A proline at the start of a loop is the landmark of this site, with side chains from several parts of a nanobody gathered around its ring. It belongs to our target, an ACT domain-containing protein from Colwelliaceae. Every structure and outcome here is a computed prediction, plausible but untested by experiment.

The target: MALTLKRLNESFTIHRLSKERDIPDQVFTAPIYFIAKTFNEVSIVLPENIKINSDAIETNWQALEVVGPLDFSLTGILSRIATLLANESISIFAISTFDTDYILVKKEAISAAIETLKLNDYNVIE

The starting nanobody: QVQLQESGGGLVQAGGSLRLSCAASGSTFDLAMVGWYRQAPGKQRELVAVIVDGLTSYADSVKGRFTISRDNAKNTVYLQMDSLRPEDTAVYYCNAVPKESRRVNYWGQGTQVTVSS

Numbering runs sequentially along each chain, with no antibody scheme. The proline is the target's P69, surrounded by the binder's M33, Y37, N95, V97 and N105. The binder's CDR2 loop lies against the target's K6, V67, N123 and I125, while CDR3 reaches an acidic patch formed by the target's E65, D99 and D101. Replacements are always in the binder, and are kept only if they beat the best design so far.

Trial 1 makes A32V in CDR1 and E100R in CDR3. Predicted affinity is maintained. Position 32 only grazes the target's V67 before and after, and position 100 stays at the fringe of the target's D99. Reversing a charge near an aspartate sounds useful, but no salt bridge forms.

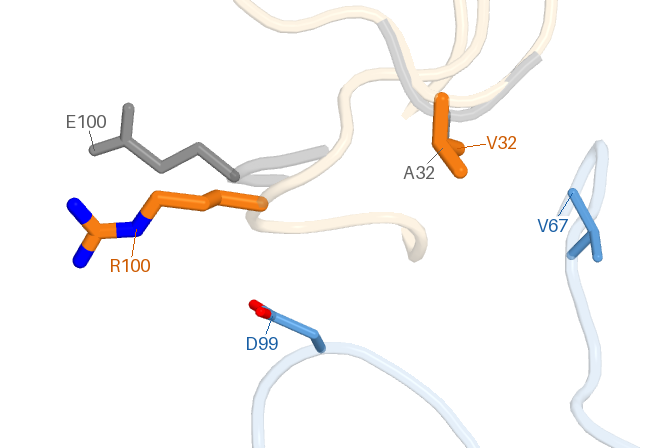
A32V and E100R near the target's V67 and D99, with old side chains gray, new ones orange and target residues blue. Throughout, dashed lines are the polar contacts of just the one model drawn; a bond that most other predictions lack is treated as absent in the text.

In trial 2, the variant with A32F and R102Y shows a large predicted loss of affinity. The binder's R102, in CDR3, forms a salt bridge with the target's E65 and rests against D99 and T100. Tyrosine cannot supply that charge, and phenylalanine adds considerable bulk at position 32. The model finds no reliable pose, so either could be responsible.

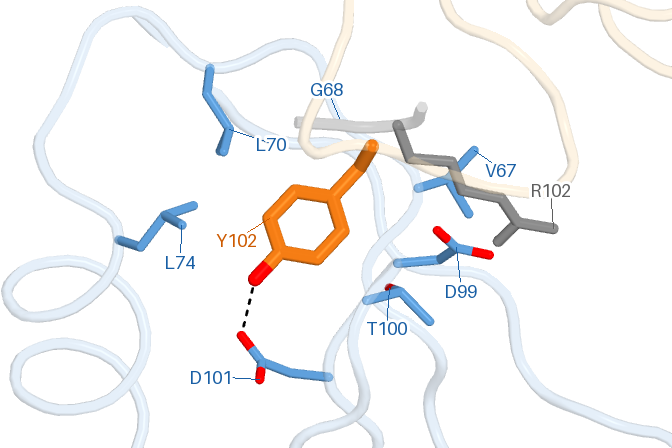
R102Y with the target's V67, L70 and D99 to D101.

Following R102T and N105M in trial 3, the binder is predicted to bind far more weakly. Threonine is short and neutral where arginine reached the target's E65. Methionine replaces a CDR3 asparagine that touched the target's P69 and hydrogen-bonded to the L70 backbone. Both polar links are probably lost, though the pose is too uncertain to say.

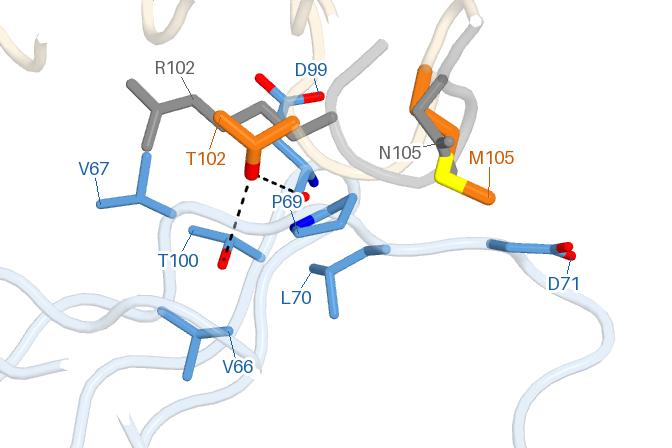
R102T and N105M with the target's V67, P69, L70, D99 and T100.

The binder bearing V50I and V97F, trial 4, is expected to stick much worse than the best design so far. Its V50, in CDR2, sat just within reach of the target's T4, N123 and I125, and its V97, in CDR3, lay against P69. Both replacements add bulk, so crowding is plausible, but there is no dependable pose to confirm it.

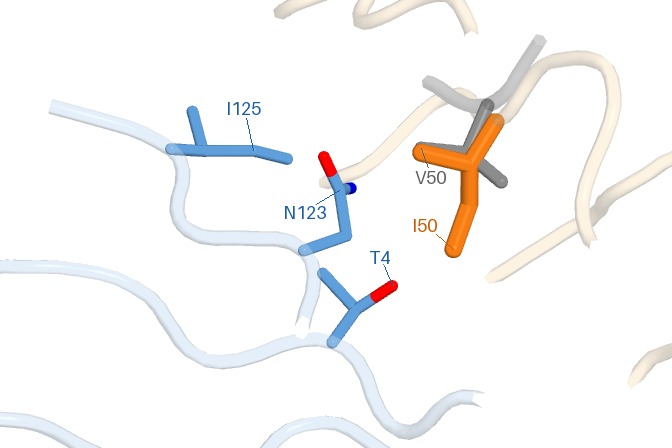
V50I beside the target's T4, N123 and I125.

What S57Q and R103W do to predicted binding in trial 5 is reduce it. In CDR2, glutamine keeps serine's contacts with the target's N123 and I125 and adds a hydrogen bond to the V124 backbone. In CDR3, tryptophan lies against the target's F98 and still bonds to its backbone, but gives up arginine's salt bridge with D101 and bond to T97. The neighboring R102 gains backbone bonds while losing its bridge to E65. The new contacts apparently fail to make up for the lost charge pairing.

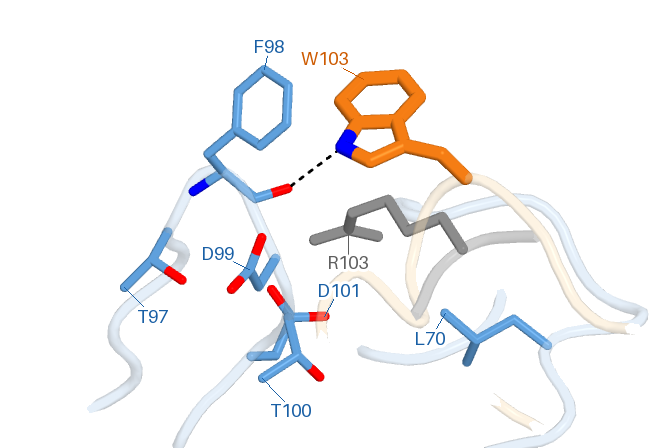
R103W with the target's L70 and T97 to D101.

Trial 6 introduces M33Y, N95I and N105G. Predicted affinity worsens sharply. All three original residues touch the target's P69, and M33, in CDR1, also spans T4, V67 and G68. A rigid ring, a branched side chain and a bare glycine remodel that fit all at once. No convincing pose emerges, and the blame cannot be divided.

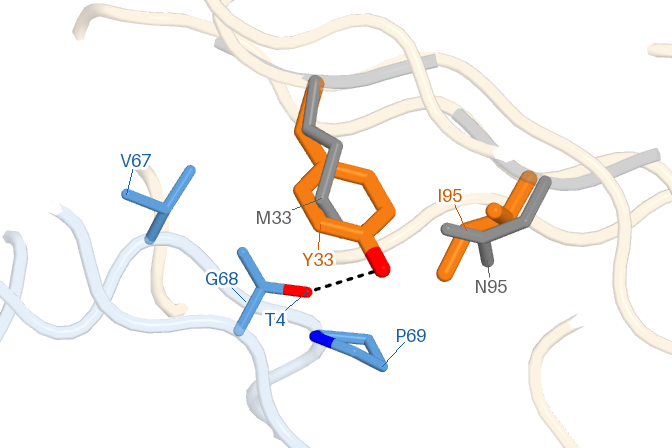
M33Y and N95I around the target's T4, V67, G68 and P69.

Trial 7, the E100L and R103H variant, gives a predicted gain in affinity and becomes the best design so far. Leucine only skims the target's D99, as glutamate did. Histidine gives up arginine's salt bridge and backbone bonds, merely brushing the target's L70 and D71, while the backbone of the binder's S101 gains a hydrogen bond to D99. These contacts hardly explain the gain. Removing a negative charge near an acidic loop may help, although trial 1 also did that without benefit.

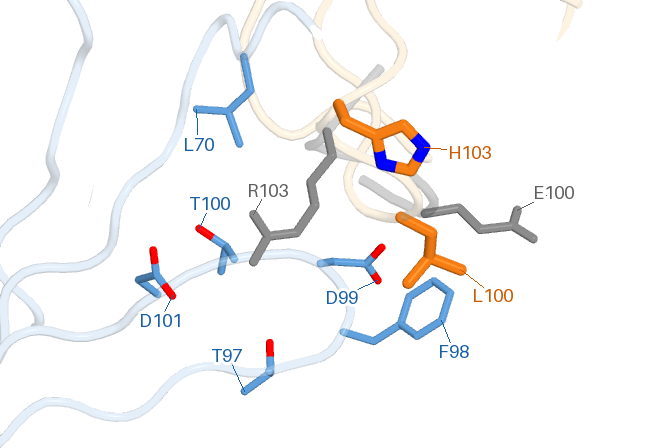
R103H and E100L with the target's L70 and T97 to D101.

Following K99R and R102W in trial 8, modelled binding is much weaker. CDR3 position 99 stays marginal to the target's D99. Tryptophan settles against the target's L70 and D99 and bonds to the D99 backbone, but arginine's bridge to E65 and bond to the V66 backbone disappear. So do the binder's new S101 bond and a contact between its W107 and the target's P69. A large ring seems a poor substitute for the charge here.

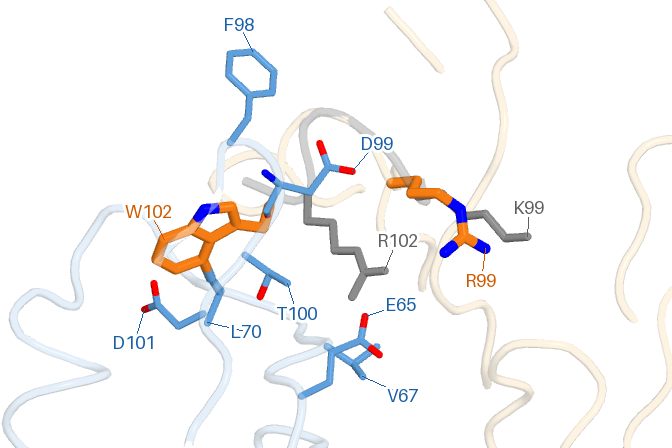
R102W and K99R with the target's E65, V67, L70 and F98 to D101.

In trial 9, the binder bearing A32E, D53Q and V97A is predicted to stick far worse than the best design so far. Glutamine removes the charge that paired CDR2's D53 with the target's K6, alanine offers less surface to P69, and glutamate puts a charge near the hydrophobic V67. Any of these could hurt, and the model cannot place the binder with confidence.

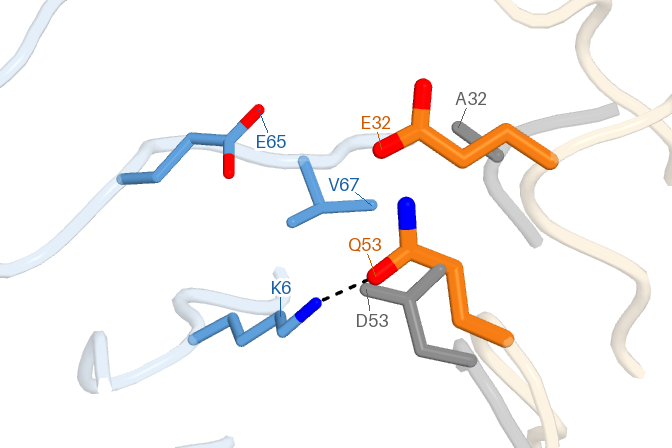
D53Q and A32E near the target's K6, E65 and V67.

The effect of S57N and R102H in trial 10 is a steep reduction in predicted binding. Asparagine could in principle keep serine's hydrogen bond to the target's N123. Histidine, shorter than arginine and mostly neutral, is unlikely to keep the bridge to E65. That makes position 102 the likelier cause, though the pose is unresolved.

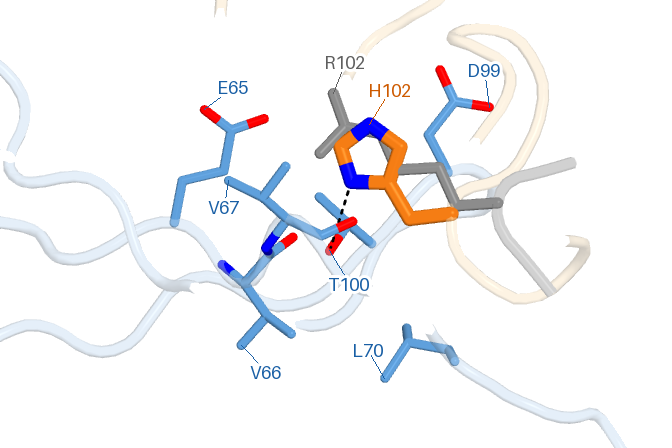
R102H with the target's E65 to V67, L70, D99 and T100.

Trial 11 combines S101N, R102K and H103R, all in CDR3. Predicted affinity improves, making this the best design so far. Asparagine keeps the backbone bond to the target's D99 and adds contact with F98. Lysine bridges to both E65 and D99, lies along V67 and T100, and bonds to D99 through its own backbone. The restored arginine pairs with the target's D101 again and hydrogen-bonds to the backbone of T97, F98 and T100. Long, positive side chains appear well matched to this acidic patch, but the three replacements share the credit.

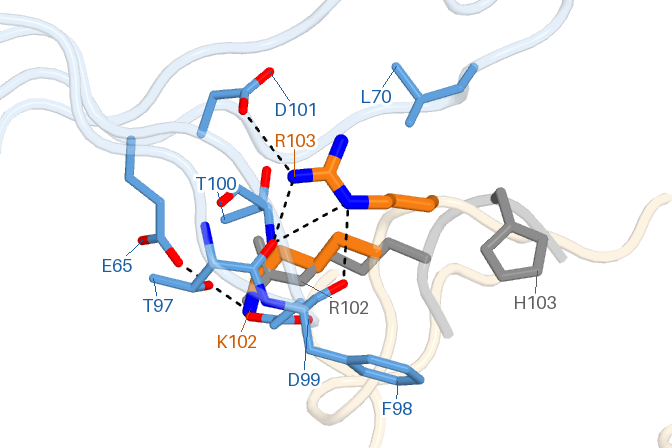
R102K and H103R with the target's E65, L70 and T97 to D101.

The trial 12 variant, with D30S in CDR1 and P98D in CDR3, shows a predicted loss of affinity. Neither position touches the target steadily, before or after, so contacts offer no explanation. Losing the proline might loosen CDR3.

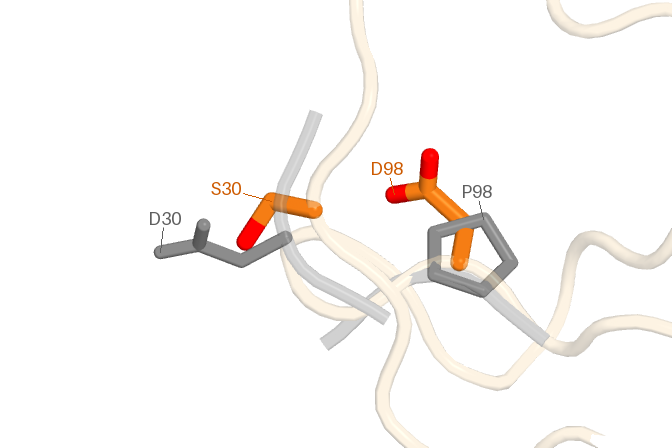
P98D and D30S, with no target residue close enough to draw.

Following D30S, L31F and P98D in trial 13, the binder is expected to bind about as strongly as the best design so far. None of the three makes lasting contact with the target. The only difference from trial 12 is L31F in CDR1, which seems to offset that loss indirectly.

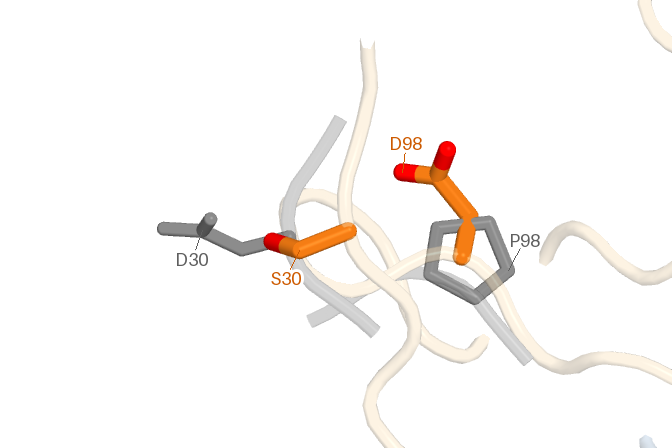
P98D and D30S in this variant, with no target residue near enough to show.

The binder bearing just L31F and P98D, trial 14, is predicted to stick about as well as the best design so far. Both positions remain clear of the target, although the binder's framework R45 loses contact with the target's M1. Comparison with trial 13 suggests that D30S matters little in this setting.

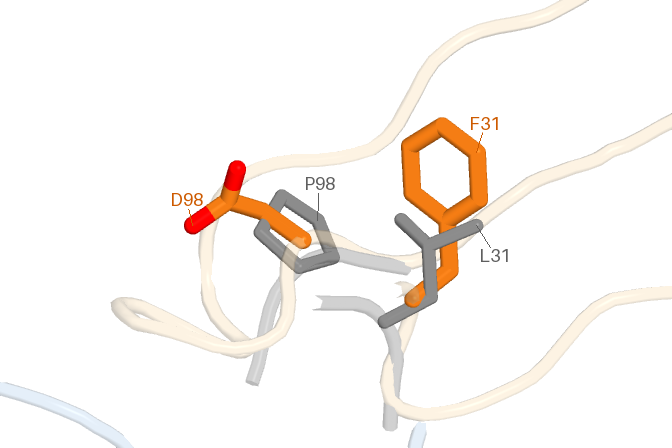
P98D and L31F, with no target residue within drawing range.

What T28L and D30S do to predicted binding in trial 15 is improve it, and both are carried forward. These CDR1 positions have no stable contact with the target in either form, so the interface does not account for the gain. The apparent neutrality of D30S in trial 13 points toward T28L, but that replacement is never tried alone.

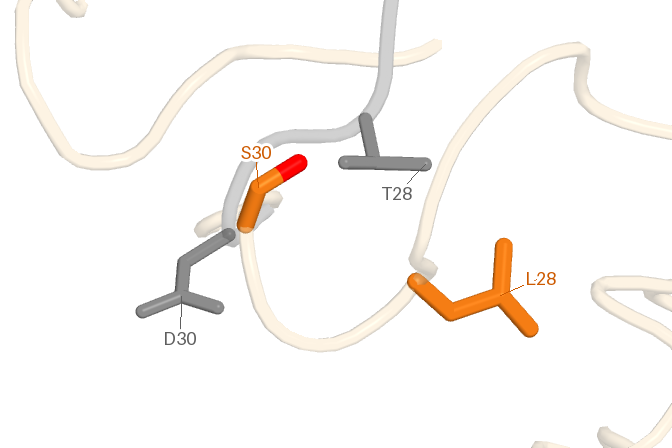
T28L and D30S, with the old binder laid onto the new pose and no target residue close enough to draw.

Trial 16 makes D53F and L55I in CDR2. Predicted affinity falls steeply. Phenylalanine only brushes the target's K6, where aspartate formed a salt bridge. Isoleucine still meets the target's I125, as leucine did, though the binder's S57 no longer rests against it. The missing charge pair is the likeliest cause, consistent with trial 9.

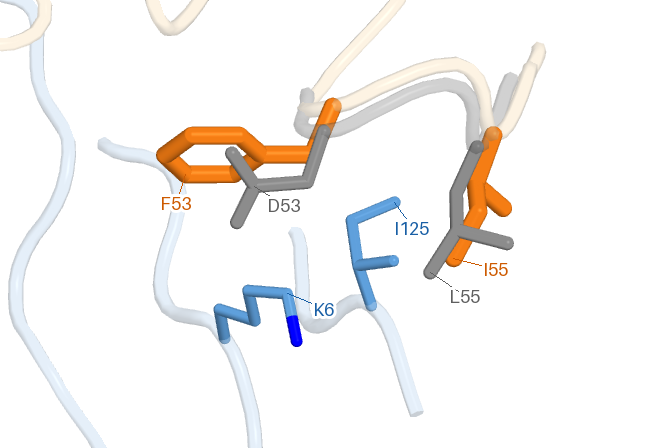
L55I and D53F beside the target's K6 and I125.

In trial 17, the variant with L55V, N95T and K102M gives a large predicted loss of affinity. Valine still reaches the target's I125, but threonine keeps little of asparagine's contact with P69. Methionine follows much of lysine's path along the target's V67 and T100, yet forms no salt bridge with E65 or D99. Elsewhere, the binder's N105 loses its bond to the target's L70, and M33 and Y37 shift their contacts. Shape alone seems insufficient at position 102, though the other replacements may contribute.

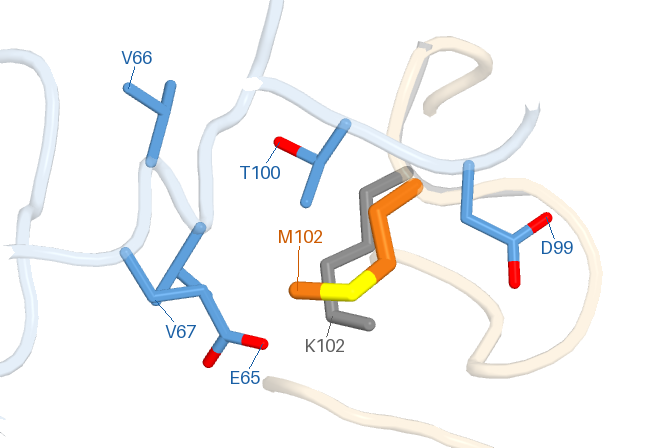
K102M with the target's E65 to V67, D99 and T100.

Following V50D, S57Q and R103W in trial 18, predicted binding is far weaker, and no trustworthy pose is found. Tryptophan again removes the partner of the target's D101, and glutamine again lengthens the side chain facing N123. That pair cost less in trial 5, on a different background. Aspartate may add a penalty by placing a charge near the target's hydrophobic I125.

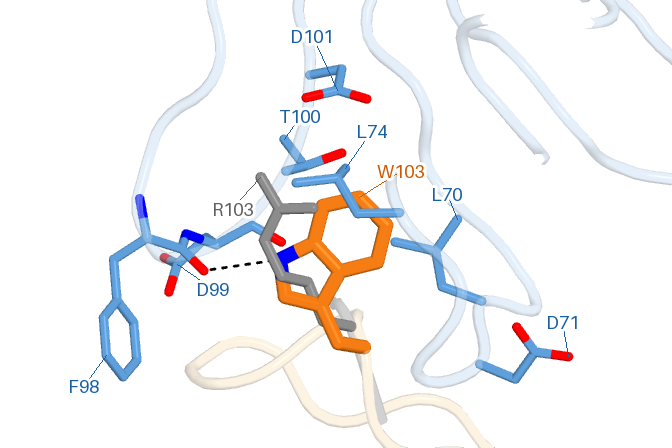
R103W with the target's L70, D71, L74 and F98 to D101.

The best design overall comes from trial 15 and carries T28L, D30S, E100L, S101N and R102K. It is predicted to bind far better than the starting nanobody, with a confidently modelled interface.

The final sequence: QVQLQESGGGLVQAGGSLRLSCAASGSLFSLAMVGWYRQAPGKQRELVAVIVDGLTSYADSVKGRFTISRDNAKNTVYLQMDSLRPEDTAVYYCNAVPKLNKRVNYWGQGTQVTVSS

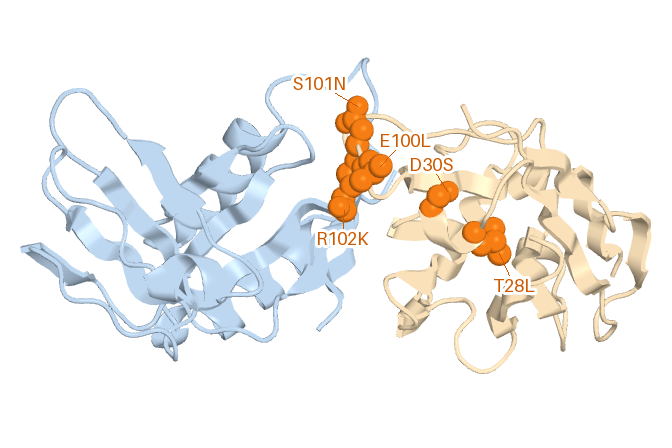
The final complex, with the target pale blue, the binder pale orange and side chains that differ from the start as orange spheres.

For this target, the predictions favor a long, positive side chain at binder position 102, facing the target's E65 and D99. Lysine serves in the best design, and every variant with an aromatic or neutral residue there fares much worse, though always alongside other replacements. Arginine at 103 complements the target's D101 and the nearby backbone. It seems less essential, since histidine appears in one improved design, while both tryptophan variants lose ground. Asparagine at 101 adds contact with the target's F98.

In CDR2, the predictions favor aspartate at 53 opposite the target's K6, hydrophobic V52 and L55 against I125, and a small hydrogen-bonding S57 beside N123. Around the target's V67 to L70, they favor keeping the binder's M33, N95, V97 and N105, with framework Y37 and W107 also against the proline. The things to avoid are trading salt bridges for bulk, resizing the side chains around the target's P69, and adding bulk or charge at binder position 50.